Side-chain changes in an antibody Fv modelled against ribosomal protein bS16

Target, bacterial small ribosomal subunit protein bS16: MYYLLFMLKIRLARFGRKKRPYYKIVVANSSSPRDGKFLEQVGSYDPLLSKDDPLRVCLDIERIRYWTSVGAKPTERVAKFVACL

Starting Fv: VH: EVQLLESGGGLVQPGGSLRLSCAASGFIFSLYFMSWVRQAPGKGLEWVSSIIAFTGTTYYADSVKGRFTISRDNSKNTLYLQMNSLRAEDTAVYYCARIFPSPETDDFYLDVWGQGTTVTVSS VL: QAVLTQPASLSASPGASASLTCTLRSGFSVGSNPIYWYQQKPGSPPQYLLRYKSDSDKQQGSGVPSRFSGSKDASANAGILLISGLQSEDEADYYCMISHNYRAVFGGGTKLTVL

Folding the sequences together gives this model.
């Protein structure tokens, strides 16, 4: 309920280095910097892995369902990853 | 088994209204994007509308924009199409379809289709 | 002008091959738009067959026989559905589609008759 006063997002946060992008999929306040503090990591996206690699996109569907049930809004990119399962 | 079942079709006069329903089963409905596609008698397929999971953002073909409203009730695993100001050219079989998006690009396909429900607009 | 143009009909013999074309209007490129293909038998809803953008970027639908394949003719700005080893059950309507941002456009469809 406290976090219902903020716009919670489920979004990609960039980690890794220049030329080696790596993303965590995180629940965070929309007011937080993209790559700043977050409440929970609910997945990962490694775009340098091959499209056939099962580790390219990892999602914790049950945690994503929980956070969306309490009002967190996935970005379009996250929603697409979820819909491909 | 993934299934989509449309209902609510029928005969209606021009200017009338009708609401279609699509019952979904065999998958977690709230996670998926959904679409309506129609097919007039003896004609081809025409995309009508789409709705995004989570945000609920909606998209409409120009031919129906302002008259049709796509919506969903995730607690009932049901997709809806509210059709107002119906015209003869809206006569068609209406299909409920599940969107399979491309995760890294903006294209998609329709991986699961219902059997369709028939709407006839006739005076 | 229609965004996607398909011939209305095509006939071929059992065991032969059929090439179904889907031509994109000027302003759309087969090189940048994956072409999605659907089959529809009489009295039934459409079923997804496959998509093709390039030999390294293609996808076969679940349970779709390998005798169905996609390709393109860049000079004609067209996607191609190839059906080899034609069988009587391949007699159906075939639709191509392109999509962007949750909007889609279908071709007019081709009725394939297997004589």
């Amino acid at each position: 309920m406290y976090y219902l006063l903020f716009m919670l997002k489920i979004r990609l946060a960039r980690f890794g280095r220049k030329k080696r992008p790596y993303y965590k999929i995180v629940v965070a306040n929309s007011s937080s910097p993209r790559d700043g503090k977050f409440l929970e990591q609910v997945g990962s996206y490694d775009p340098l892995l091959s499209k056939d690699d099962p580790l390219r996109v990892c999602l914790d569907i049950e945690r994503i369902r929980y956070w969306t049930s309490v009002g967190a809004k996935p970005t379009e990119r996250v929603a697409k990853f979820v819909a491909c399962l | 088994e993934v299934q989509l079942l449309e209902s609510g079709g029928g005969l209606v006069q021009p200017g009338g209204s009708l609401r279609l329903s699509c019952a979904a089963s065999g998958f977690i409905f709230s996670l998926y994007f959904m679409s309506w596609v129609r097919q007039a008698p003896g004609k081809g397929l025409e995309w009508v509308s789409s709705i995004i999971a989570f945000t609920g953002t909606t998209y409409y073909a120009d031919s129906v924009k302002g008259r049709f409203t796509i919506s969903r009730d995730n607690s009932k695993n049901t997709l809806y199409l509210q059709m107002n100001s119906l015209r003869a050219e809206d006569t068609a079989v209406y299909y409920c379809a599940r969107i399979f998006p491309s995760p890294e690009t903006d294209d998609f396909y329709l991986d699961v289709w219902g059997q369709g429900t028939t709407v006839t607009v006739s005076s | 002008q229609a965004v996607l143009t398909q011939p209305a009909s095509l006939s071929a013999s059992p065991g032969a091959s059929a090439s179904l074309t889907c031509t994109l209007r000027s302003g759309f490129s087969v090189g940048s738009n994956p072409i999605y293909w659907y089959q529809q038998k009489p009295g039934s809803p459409p079923q997804y067959l496959l998509r093709y953008k390039s030999d390294s970027d293609k996808q076969q639908g679940s349970g779709v026989p390998s005798r169905f394949s996609g390709s393109k003719d860049a000079s004609a700005n067209a996607g191609i559905l190839l059906i080899s080893g034609l069988q009587s059950e391949d007699e159906a309507d075939y639709y191509c589609m392109i999509s962007h941002n949750y909007r889609a456009v279908f071709g007019g469809g081709t009725k394939l008759t297997v004589l």

The site was largely helical. CDR-H1 and CDR-H2 lay against a mostly nonpolar surface around target A79, V82 and A83, while CDR-H3 crossed target K80, F81 and C84 to reach Y45 and R56. CDR-L3 met target E76. Binder residues are marked VH or VL, all others belong to the target, and numbering is sequential along each chain.

No binder was made or assayed; all structures and binding effects were computed. Each trial was compared with the parent, the best design up to that point.

Trial 1 introduced VH P101→G, and the result was a large decline in predicted binding. The proline had rested against target K80, A83 and C84, whereas the glycine variant could not be placed reliably on the target. Removing the ring probably cost both a packing surface and a restraint on the shape of CDR-H3. Proline was retained.

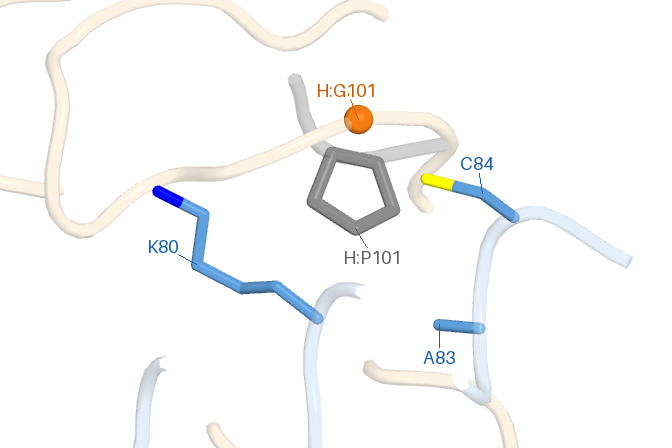
VH P101→G laid onto the parent's pose, with the old side chain in gray, the new residue in orange and target K80, A83 and C84 in blue. These views use one predicted model apiece and draw its polar contacts as dashes; the discussion ignores those that don't recur across predictions.

In trial 2, VL Y102→Q was predicted to be about as effective a binder as the parent. The tyrosine had lain against target E76 and hydrogen-bonded to it, while glutamine only grazed E76 and K80. VH D106 gained a salt bridge with K80, so either this compensated or the tyrosine had contributed little. The change was not kept.

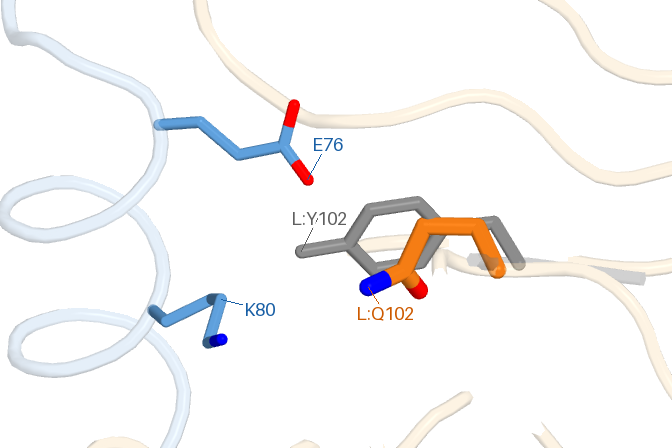
VL Y102→Q beside target E76 and K80.

Once VH S30→K was in place in trial 3, the Fv bound more loosely in the model. Serine had made no consistent contact, and lysine merely brushed target T68 and S69. Elsewhere, VH Y32 gained packing on A83 and VL D57 a salt bridge with K51, while VH F54 lost contact with V82. These mixed shifts did not clearly explain the decline, and serine stayed.

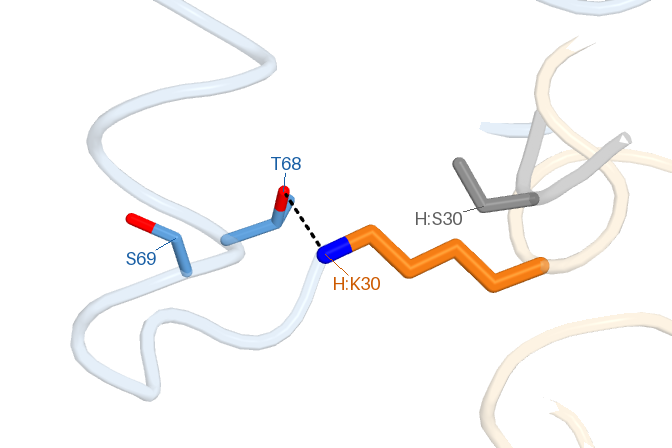
VH S30→K near target T68 and S69.

After VH F33→S in trial 4, the Fv was expected to hold the target more loosely than the parent did. The phenyl ring had covered target A79, K80 and A83, and the serine variant had no dependable pose. A small polar side chain presumably could not replace that nonpolar cover. The parent was unchanged.

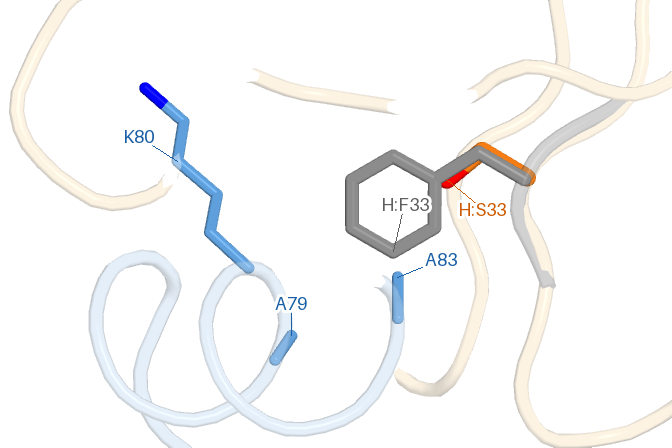
VH F33→S with target A79, K80 and A83.

Introducing VH T105→D in trial 5 improved predicted binding. Aspartate preserved the backbone hydrogen bond to target K80 and added a salt bridge with K51, suggesting that a negative charge suited this lysine-flanked position. VH Y32 also gained contact with A83, while VH F54 lost contact with V82. This variant became the parent.

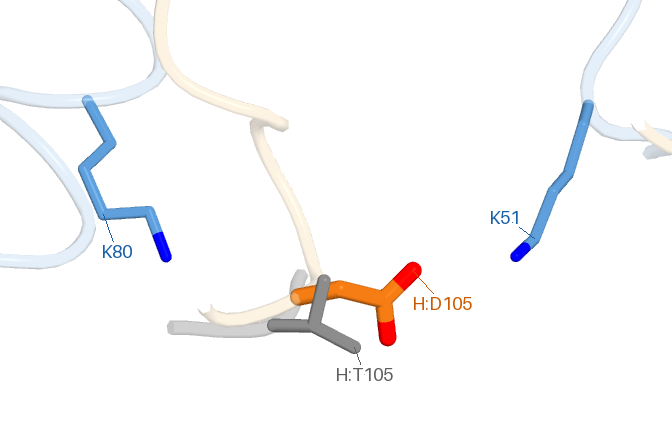
VH T105→D with target K51 and K80.

In trial 6, VH E104→D was computed to be a far weaker binder than the parent. Aspartate kept the hydrogen bond to target Y45 and the salt bridge with R56, but lost the packing that glutamate had made against Y45. VL Y102 also stopped packing on E76, although VL D57 gained a salt bridge with K51. With charge conserved, the reach and surface of glutamate's extra methylene appeared to matter. The change was discarded.

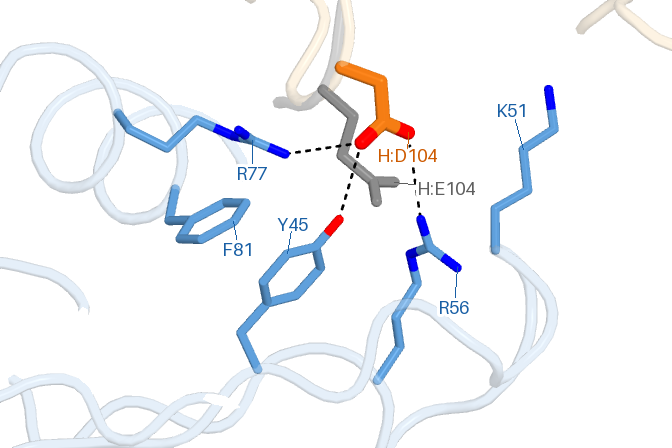
VH E104→D among target Y45, K51, R56, R77 and F81.

With VH D105→Q in place in trial 7, the modelled Fv bound much more loosely. Aspartate had paired with target K51 and made a backbone hydrogen bond to K80; the glutamine variant's placement was uncertain. Loss of charge may have contributed, but neutral threonine had been accommodated here, so the longer side chain may also have fitted poorly. Aspartate was retained.

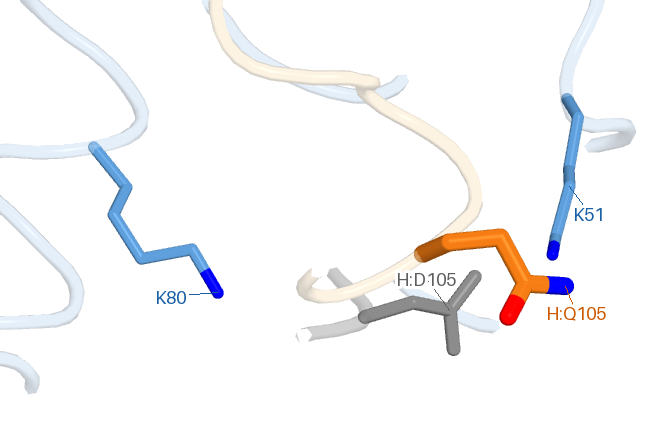
VH D105→Q laid onto the parent's pose, with target K51 and K80.

After VH E104→S in trial 8, the predicted hold on the target was far looser than the parent's. No reliable pose emerged. Serine is short and neutral, and probably could reproduce neither glutamate's contacts with target Y45 nor its salt bridge with R56. This agreed with the need for length inferred from aspartate, and glutamate stayed.

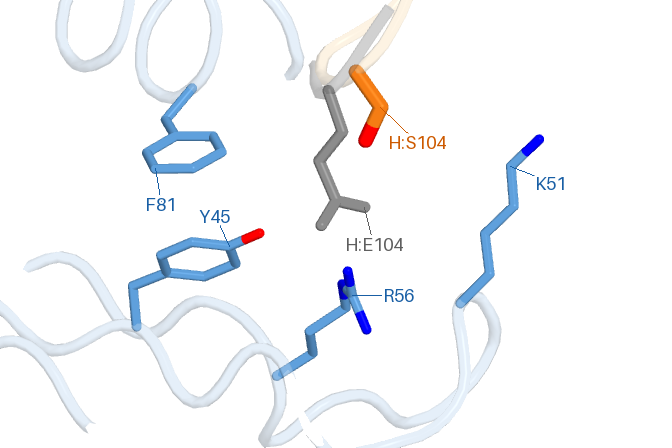
VH E104→S with target Y45, K51, R56 and F81.

Trial 9 introduced VH D106→T and produced a decline in predicted binding. Both residues made only glancing contact with target K80, though VL Y102 lost its packing against E76 in the variant. The contacts at the changed position did not account for the result. The change was dropped.

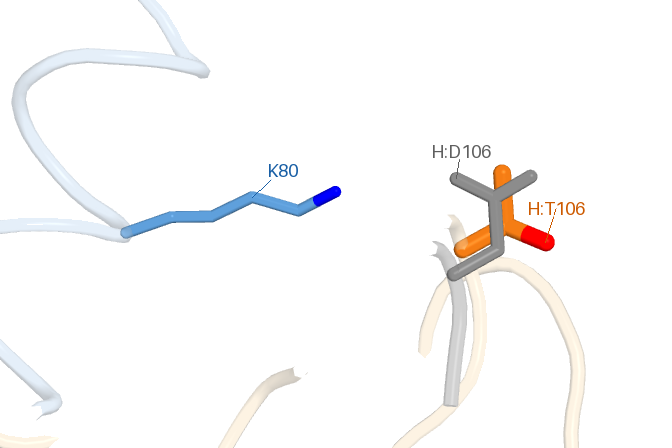
VH D106→T beside target K80.

In trial 10, VH Y32→H was a stronger predicted binder than the parent. Histidine lay against target A83, as tyrosine had, and added a hydrogen bond to that residue's backbone. Neighbouring VH L31 gained contact with I61. The smaller ring seemed to bring a hydrogen-bonding nitrogen close to the end of the target helix, where backbone carbonyls often lack partners. The change was carried forward.

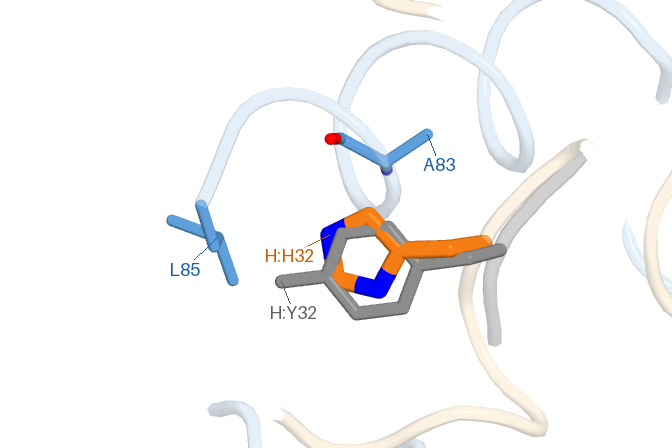
VH Y32→H with target A83 and L85.

Once VH L31→F was made in trial 11, the Fv was predicted to bind more tightly. Leucine had touched target I61 and V82, whereas phenylalanine spread across I64, R65, V82 and L85. VH F54 regained contact with V82, while K80 lost its packing with VH F33 and its hydrogen bond to the VH S102 backbone. Fuller coverage of the largely hydrophobic patch apparently outweighed these losses, and the variant became the parent.

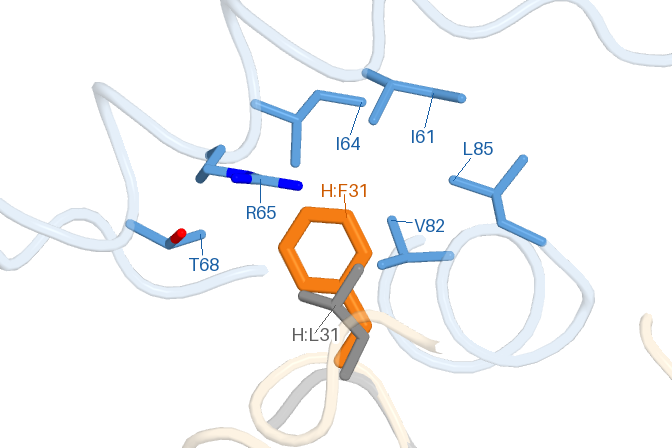
VH L31→F among target I61, I64, R65, T68, V82 and L85.

After VH H32→F in trial 12, the modelled Fv held the target more loosely than the parent did. Histidine, in this parent, hydrogen-bonded to the backbone of target A83 and L85. Phenylalanine preserved only the packing on A83, and the return of the VH F33 and VH S102 contacts with K80 did not make up the difference. Together with the tyrosine comparison, this pointed to a need for a well-placed polar atom. Histidine was retained.

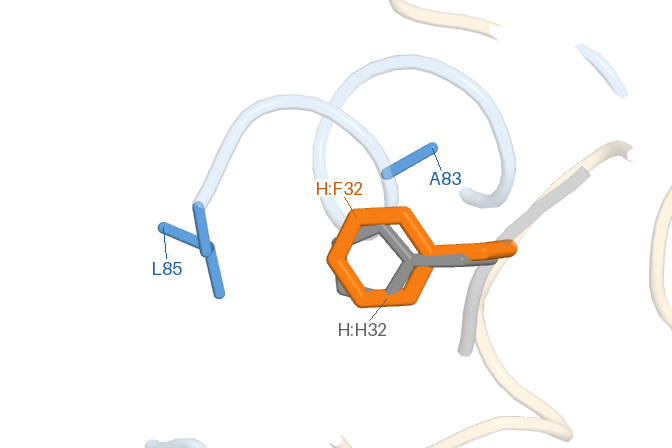
VH H32→F with target A83 and L85.

Introducing VH D106→I in trial 13 gave no appreciable shift in predicted binding. The aspartate now formed a salt bridge with target K80, which isoleucine scarcely reached. The bridge therefore seemed dispensable, although it remained unclear why isoleucine was tolerated when threonine, in an earlier parent, had not been. The change was not kept.

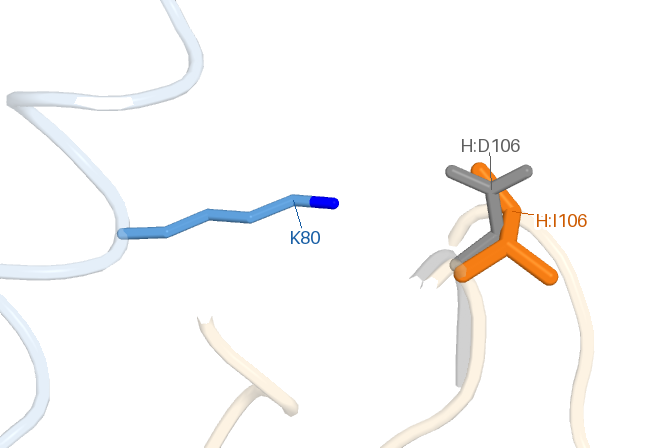
VH D106→I beside target K80.

In trial 14, VH P101→L was predicted to be a much weaker binder than the parent. Leucine kept proline's contact with target K80 but lost A83 and C84. VH H32 also lost its packing on A83 and VH F100 its packing on C84, while VH P103 gained contact with K80. As both glycine and leucine fared badly, proline's compact ring and constrained backbone probably helped seat the loop. Proline stayed.

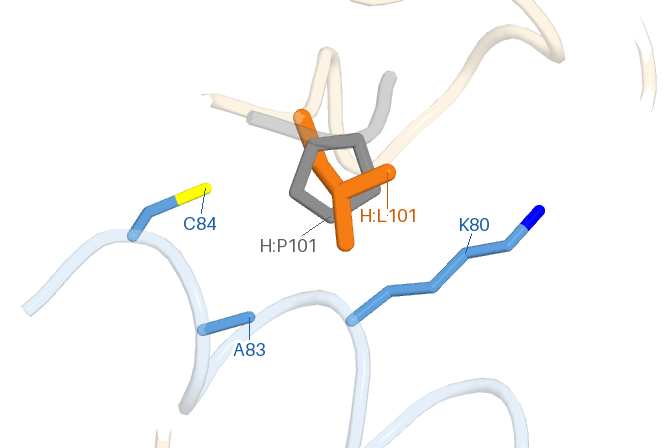
VH P101→L with target K80, A83 and C84.

With VH F31→H in place in trial 15, the Fv was computed to bind more loosely. Histidine retained contact with target R65 and V82 and picked up I61, but gave up I64 and L85. Like leucine, it seemed unable to cover the patch as phenylalanine did, and its polarity may have been a further cost. The change was rejected.

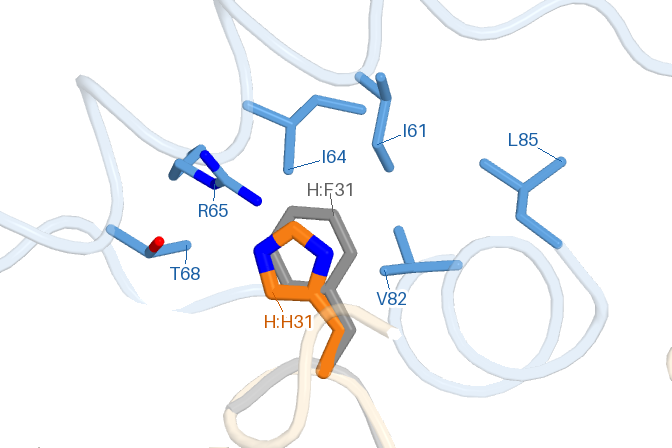
VH F31→H among target I61, I64, R65, T68, V82 and L85.

The best design overall came from trial 11 and combined VH T105→D, VH Y32→H and VH L31→F. Its predicted binding was far better than that of the starting Fv, and its interface was modelled with confidence.

Final Fv: VH: EVQLLESGGGLVQPGGSLRLSCAASGFIFSFHFMSWVRQAPGKGLEWVSSIIAFTGTTYYADSVKGRFTISRDNSKNTLYLQMNSLRAEDTAVYYCARIFPSPEDDDFYLDVWGQGTTVTVSS VL: QAVLTQPASLSASPGASASLTCTLRSGFSVGSNPIYWYQQKPGSPPQYLLRYKSDSDKQQGSGVPSRFSGSKDASANAGILLISGLQSEDEADYYCMISHNYRAVFGGGTKLTVL

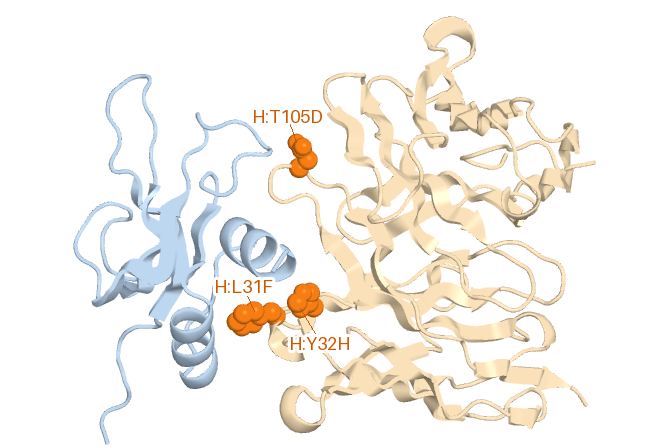
The final complex, with the target in pale blue, the binder in pale orange and the side chains of VH F31, VH H32 and VH D105 as orange spheres.

The predictions favoured an interface carried mainly by VH. In CDR-H1, they preferred a large nonpolar ring at VH 31 against target I64, V82 and L85, histidine at VH 32 to bond with the backbone of A83 and L85, and phenylalanine at VH 33 over A79 and A83. In CDR-H3, they preferred proline at VH 101, glutamate at VH 104 to engage Y45 and R56, and aspartate at VH 105 near K80, although its salt bridge with K51 was absent from the final model. VH I28, VH F54, VH F100 and VH P103 added packing but were never varied.

VL 102 and VH 106 each tolerated a replacement without benefit, while threonine at VH 106 and lysine at VH 30 were disfavoured. Above all, the predictions argued against replacing VH P101, shortening VH E104 even with its charge intact, or placing glutamine at VH 105.